# Changing a nanobody against a DUF971 domain-containing protein

The target was a DUF971 domain-containing protein from a Chloroflexota bacterium.

Target sequence: MMAAELGVENVELSAEGVTIHWTDGHTCFYTGKYLRINCACAECVEEWTNRKLLDPATIDANIMALDYLKIGRYALQFLWSDGHYTGIYPFTMLRMLCQHVDDEG

Starting nanobody, numbered sequentially along the chain: EVQLQESGGGLVQAGGSLRLSCAASGRTYIIDFMGWFRQAPGKEREFVAEIDWSDGSTYYADSVKGRFTISRDNAKNTVYLQMNSLKPEDTAVYYCAAYSVTGHHGIYWGQGTQVTVSS

The predicted pose of the binder on its target:
Amino acid sequence: MMAAELGVENVELSAEGVTIHWTDGHTCFYTGKYLRINCACAECVEEWTNRKLLDPATIDANIMALDYLKIGRYALQFLWSDGHYTGIYPFTMLRMLCQHVDDEG
Amino acid sequence: EVQLQESGGGLVQAGGSLRLSCAASGRTYIIDFMGWFRQAPGKEREFVAEIDWSDGSTYYADSVKGRFTISRDNAKNTVYLQMNSLKPEDTAVYYCAAYSVTGHHGIYWGQGTQVTVSS
Repeated sequence: MMAAELGVENVELSAEGVTIHWTDGHTCFYTGKYLRINCACAECVEEWTNRKLLDPATIDANIMALDYLKIGRYALQFLWSDGHYTGIYPFTMLRMLCQHVDDEG
Repeated sequence: EVQLQESGGGLVQAGGSLRLSCAASGRTYIIDFMGWFRQAPGKEREFVAEIDWSDGSTYYADSVKGRFTISRDNAKNTVYLQMNSLKPEDTAVYYCAAYSVTGHHGIYWGQGTQVTVSS
């Protein structure tokens, strides 16, 4: 019938991390460091091998997304507190990275 | 390592027109989209328009729909922004952007070109 289109309803930034509310009703939470170390731009990942150029140990545990920008219809860019800005995160990548929070019991 | 060079900015009266150009060089084979963003003094950078490099489809911010047209010349790796019916609110530094989503997930920016619309 109709194909579902993946979209972002709302993005919330805080010192604790990034929360994305998706149009399909899902909500995803990402800590700043988790999202930052998964950056796939040319400064962070080697083109042909996907070898990580970014050393996660160099990223401050308290790194924070200071701002975001919707890039066209398909992605977000974040401005990081370490000054990094060259990465974009396609919506499909953000859904793959989504941290599901189960009850901790 | 994609380099972007904007041109075509300037001073124009309200109601007038201006055409911006942005030429890409370097590793241009990685580009999936090119687009335009703008930043007015004291405001956040905002999306204006984009064009899909493979199929030519376009997408515009609501504030510019019907007035601005993005187009491309693939042979020159160049994108254009035709700006018509300009308003003082369109005054900003306009930045060209190129972004990749199929290989790396990155965005590359030009240095910007000033557009000033006088009343």

All structures were computed, and the binding outcomes are predictions drawn from those models rather than measurements.

## H104V+H105Y

The CDR3 changes H104V+H105Y were predicted to weaken binding relative to the starting design. Binder H104 had rested against target C41, A42, V45 and E47, hydrogen bonding to the backbone of V45 and E47. Its neighbor H105 had contacted target A40, I88 and P90, with main-chain hydrogen bonds to A40 and I88. The mutant could not be placed reliably on the target, so its contacts were unknown, and neither change could be blamed alone. The starting design remained the running best.

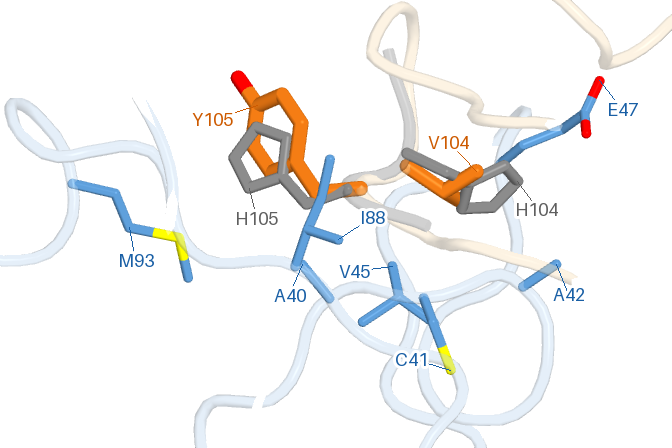
H104V+H105Y beside target A40, C41, A42, V45, E47 and I88, with old side chains in gray, new ones in orange and target residues in blue. Dashes in these pictures mark polar contacts in a single prediction; a bond that most other predictions lack is treated as absent in the text.

## S100A+H104I

With S100A+H104I, predicted affinity decreased. Binder S100, in CDR3, had only grazed target I88, whereas H104 had lain against the target loop running from C41 to E47. That made position 104 the likelier cause, perhaps because isoleucine, like valine, branches close to the backbone and can crowd a tight site. The inference was tentative, since the changes came together and the model settled on no dependable binding arrangement. Neither was kept.

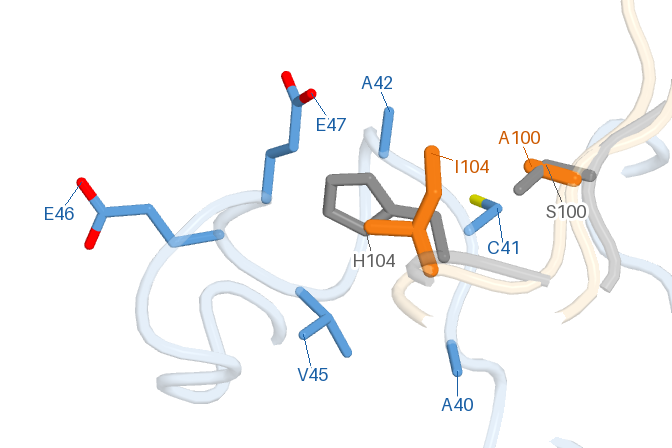
S100A+H104I with target A40, C41, A42, V45, E46 and E47.

## G103R

G103R left predicted affinity about the same. The CDR3 glycine had made no lasting contact, while the arginine reached target E47 and W48 and formed a salt bridge with E47. Binder Y29 also gained contact with W48. However, binder Y99 lost target I88, and H104 lost its packing and hydrogen bond with target V45. The gains and losses may have cancelled, and the glycine stayed.

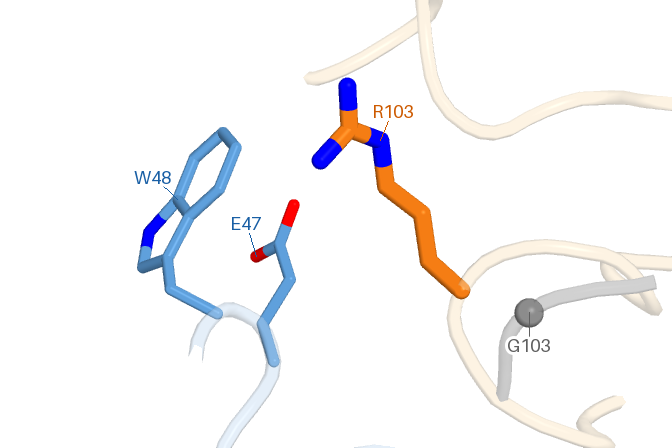
G103R with target E47 and W48.

## Y59M

The modelled interface deteriorated sharply with Y59M. In CDR2, the tyrosine had lain against target loop residues G72 and R73. A flat, rigid ring may cover this stretch better than a flexible methionine can, although the mutant's position on the target was too uncertain to show what replaced those contacts. The change was discarded.

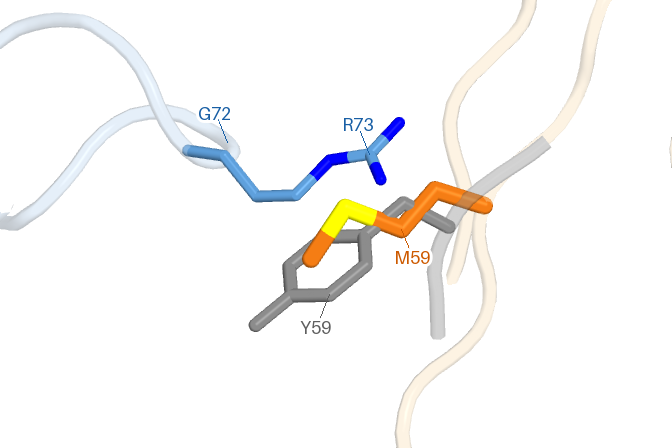
Y59M beside target G72 and R73.

## V101I+I107F

The V101I+I107F mutant was predicted to bind far more weakly. Binder V101 had touched target P90, while I107 had nestled among target I71, Q77, T86 and I88 and shared a main-chain hydrogen bond with T86. Both changes enlarged CDR3 side chains that were already in contact, so crowding was a plausible cause. No trustworthy placement emerged to confirm this, and the effects of the changes were not separated. The starting design was retained.

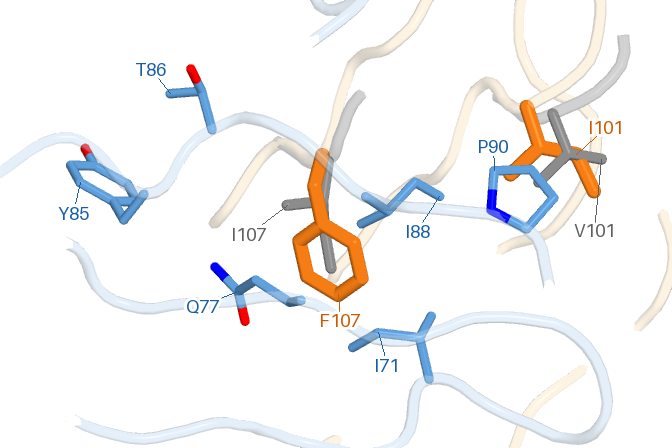
V101I+I107F, laid onto the earlier design's pose, with target I71, Q77, Y85, T86, I88 and P90.

## G106H

G106H was predicted to strengthen binding greatly. With no side chain, this CDR3 glycine had only skimmed target C41, T86, G87 and I88. The histidine packed against C41, A42 and T86 and hydrogen bonded to the backbone of A42. It probably filled vacant space between two target loops, offering both a ring for packing and a polar nitrogen for the exposed backbone. Although binder Y29 lost its hydrogen bond to target E47, this mutant became the running best.

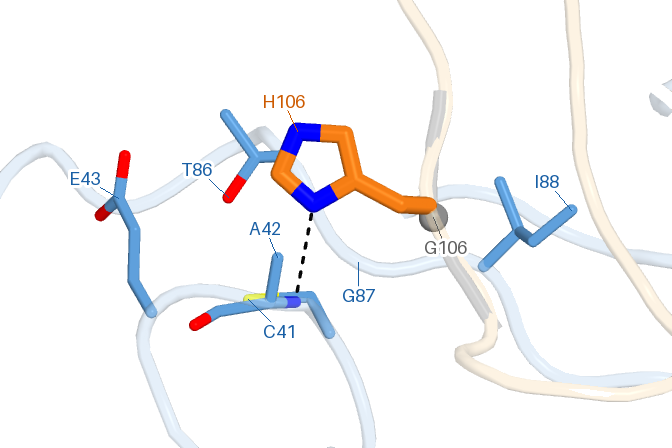
G106H among target C41, A42, E43, T86, G87 and I88.

## Y99N

Predicted affinity decreased steeply when Y99N was added to the running best. The CDR3 tyrosine had covered target I71 and I88. Asparagine kept I88 and found a hydrogen bond to target Y74, but no longer reached I71. Elsewhere, binder E50 lost its contact with target G72 and its hydrogen bond to the R73 backbone, and binder V101 parted from target P90. A small polar side chain apparently could not replace a broad ring over the hydrophobic isoleucines, and it was not kept.

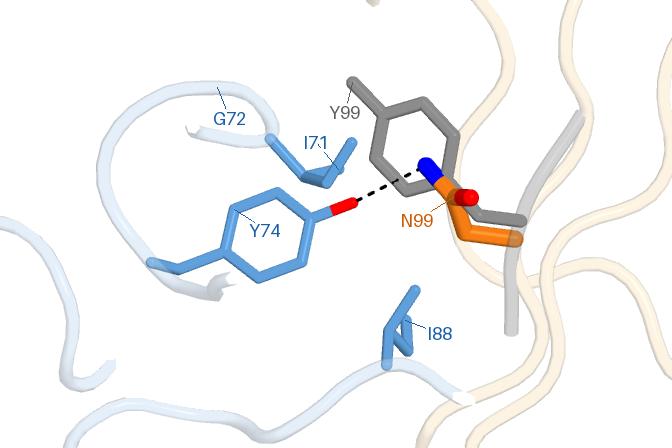
Y99N with target I71, G72, Y74 and I88.

## Y99W

With Y99W, the modelled interface improved. Tryptophan met the same target residues as tyrosine, I71 and I88, while binder E50 lost its hydrogen bond to the target R73 backbone. The contacts alone therefore did not explain the gain. The larger ring may have buried the isoleucines more fully, which would also fit the poor result with asparagine. The running best now carried Y99W+G106H.

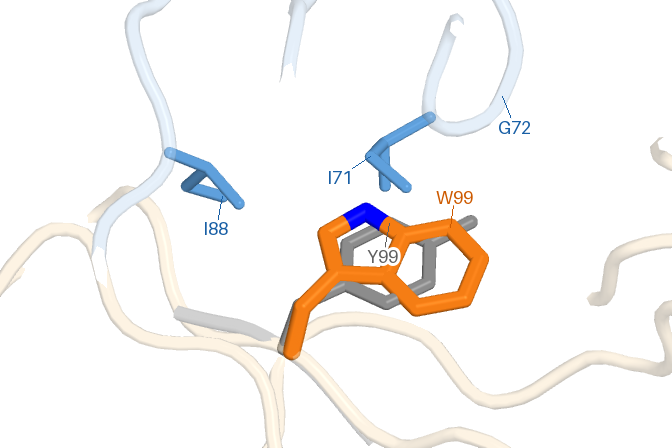
Y99W beside target I71, G72 and I88.

## H104I+H106I

Together, H104I+H106I were predicted to weaken binding. Binder I104 still touched target A42, V45 and E47, but lacked the histidine's contact with C41 and its hydrogen bond to the V45 backbone. Binder I106 kept target C41, A42 and T86, but its side chain could not hydrogen bond to A42. Binder I107 also stopped packing against target T86, while Y29 gained target W48. Poorer fit or lost hydrogen bonding could have contributed at either changed position. Both histidines stayed in the running best.

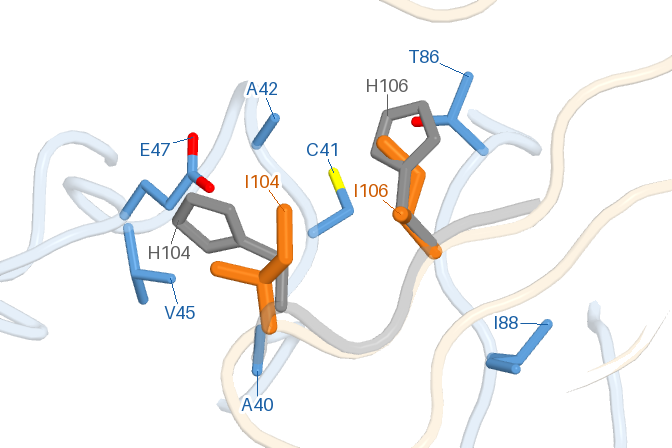
H104I+H106I with target C41, A42, V45, E47 and T86.

## I30L

The I30L mutant was predicted to bind about as tightly as the running best. This CDR1 isoleucine had no consistent partner on the target, and leucine merely brushed target E47. Exchanging similar side chains at the margin of the interface probably altered little, and the change was not carried forward.

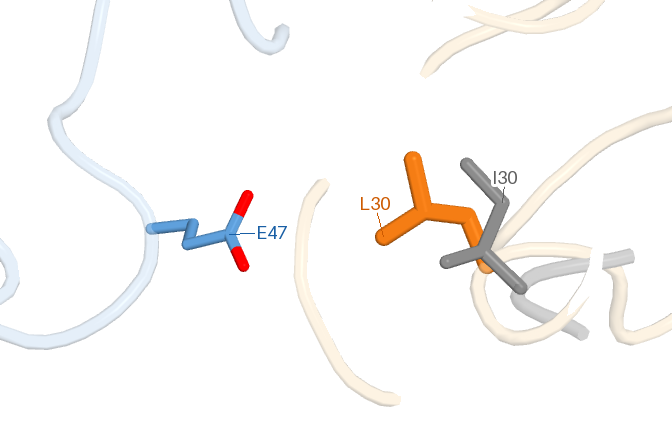
I30L with target E47.

## R27T+F33Y

Predicted affinity held roughly steady with R27T+F33Y, both in CDR1. Threonine gave up the salt bridge between binder R27 and target E47 and found no stable contact in its place. At binder position 33, tyrosine only grazed target Y74, as phenylalanine had. The salt bridge thus seemed to contribute little, unless F33Y masked its loss. The running best stayed as it was.

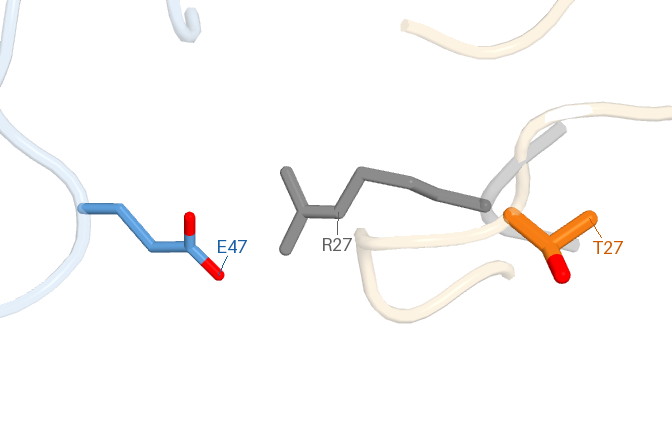
R27T with target E47.

## R27K+H104L

The R27K+H104L mutant was predicted to bind more tightly. Binder K27 preserved the positive charge and the salt bridge to target E47. Binder L104 retained the histidine's packing against target C41, A42, V45 and E47 without its hydrogen bond to the V45 backbone, so that bond appeared dispensable.

No new contact accounted for the gain. Leucine branches farther from the backbone than valine or isoleucine and may have fitted this loop better, since it kept the C41 contact that I104 had lost. Every change at position 104 had come with another, however, so leucine could not take sole credit. R27K+H104L joined Y99W+G106H in the running best.

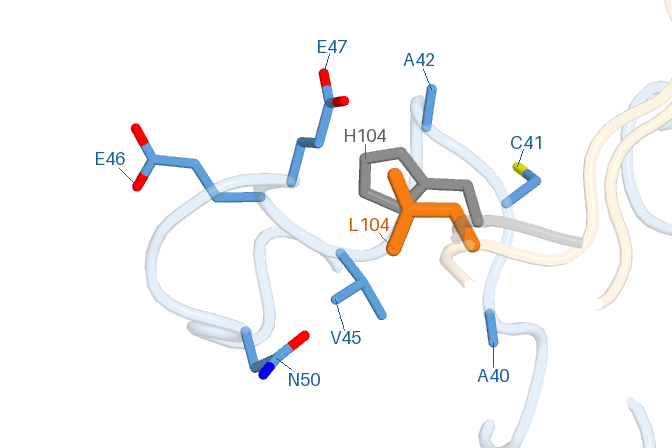
H104L among target A40, C41, A42, V45, E47 and N50.

## Y59Q

Y59Q made the modelled interface deteriorate. Glutamine still lay against target R73, as tyrosine did in the running best, but binder framework residue F47 lost contact with target G72. Taken with Y59M, this suggested that the aromatic ring helped seat the binder against this loop in a way that flexible chains did not. Tyrosine was retained.

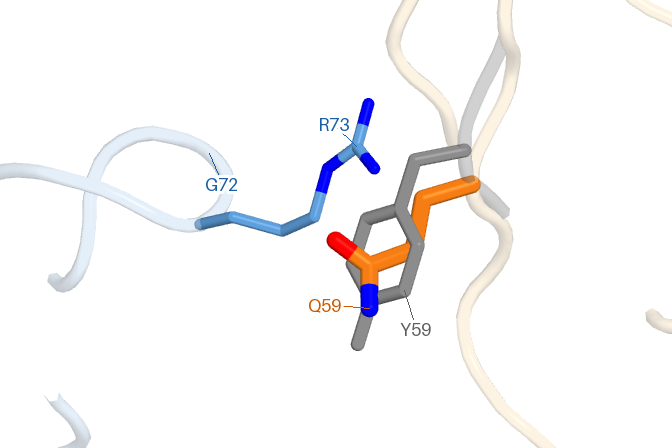
Y59Q beside target G72 and R73.

## T28I+G103R

T28I+G103R made no appreciable difference to predicted binding. Binder position 28, in CDR1, had no persistent target contact with either side chain. Binder R103 leaned against target E47 and W48, this time without a salt bridge, and E50 lost contact with target G72. The added packing seemed to bring no net benefit, and neither change was adopted.

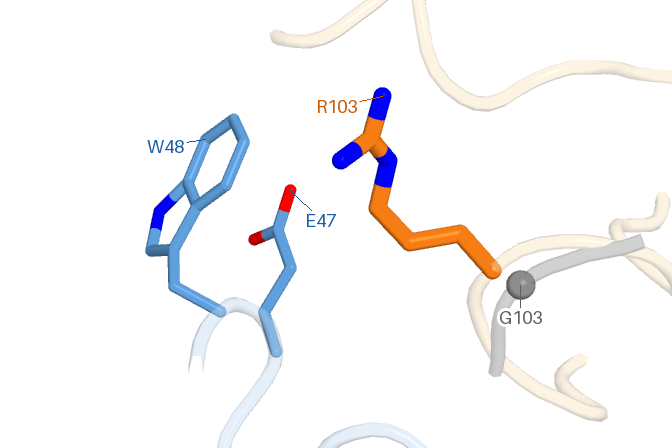
G103R beside target E47 and W48.

## G103R without T28I

Made alone in the same running best, G103R left predicted affinity essentially unchanged. Where glycine had offered no regular contact, arginine packed against target E47 and W48 and formed a salt bridge with E47. No contacts were lost elsewhere, so such losses could not be the general reason for its neutrality. More plausibly, the cost of ordering a long side chain and stripping water from the charges offset the attraction. The glycine was kept.

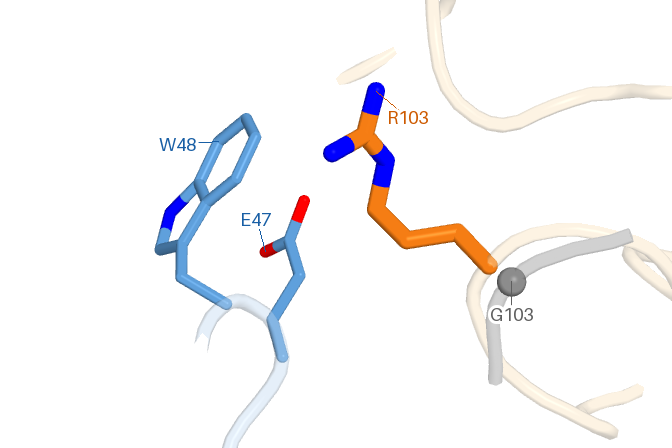
G103R shown with target residues E47 and W48.

## I107A

I107A was predicted to weaken binding. Alanine preserved the main-chain hydrogen bond with target T86 but gave up the isoleucine's packing against I71, T86 and I88. Other contacts shifted as well: binder F47 and V101 lost target G72 and P90, respectively, while binder E50 and W99 gained target R73 and G72. The hydrophobic side chain probably anchored CDR3 in a way that the backbone bond alone could not. The change was rejected.

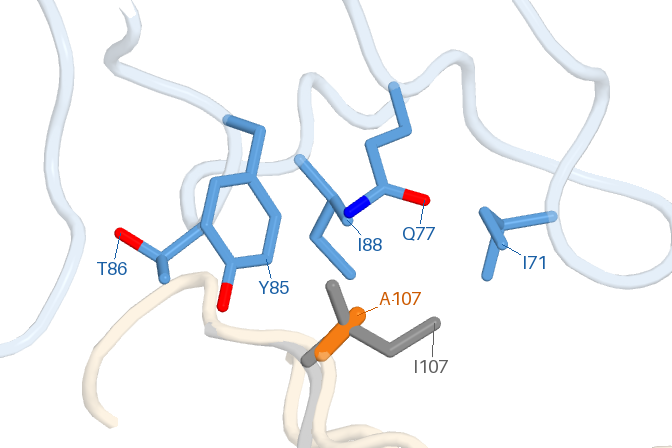
I107A among target I71, Q77, Y85, T86 and I88.

## R27K+Y99W+H104L+G106H

The best design overall carried R27K+Y99W+H104L+G106H. It was predicted to bind far more tightly than the starting nanobody, and its interface was modelled with confidence.

Final sequence: EVQLQESGGGLVQAGGSLRLSCAASGKTYIIDFMGWFRQAPGKEREFVAEIDWSDGSTYYADSVKGRFTISRDNAKNTVYLQMNSLKPEDTAVYYCAAWSVTGLHHIYWGQGTQVTVSS

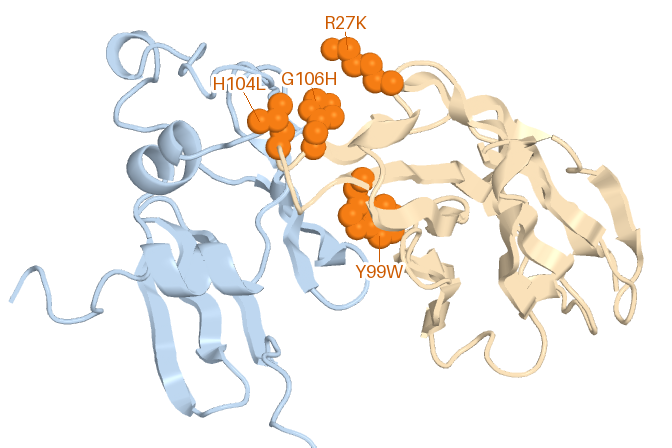
The whole final complex, with the target in pale blue, the binder in pale orange and side chains that differ from the start as orange spheres.

The predictions favored a binder whose CDR3 fitted closely against the target's hydrophobic side chains and exposed loop backbone. Binder position 99 did best with a large aromatic ring over target I71 and I88. Position 106 favored histidine, which packed against target C41, A42 and T86 and hydrogen bonded to the A42 backbone. Position 107 favored isoleucine against target I71, T86 and I88. Leucine at 104, introduced together with K27, suited the target loop from C41 to E47, while binder V101 covered target P90 and H105 paired with the target backbone at A40 and I88.

Outside CDR3, the predictions favored tyrosine at binder position 59, beside target R73. Framework residues F37, R45, F47 and W109, which were never varied, together covered target L69, I71 and G72.

The models argued against a small polar residue at binder position 99, flexible replacements for Y59 and shortening I107. With less certainty, because the changes were paired, they also disfavored valine or isoleucine at 104, tyrosine at 105, isoleucine at 106 and extra bulk at 101 and 107. Adding a salt bridge to target E47 brought little, whereas the largest predicted gain came from giving position 106 a side chain that could both pack and hydrogen bond.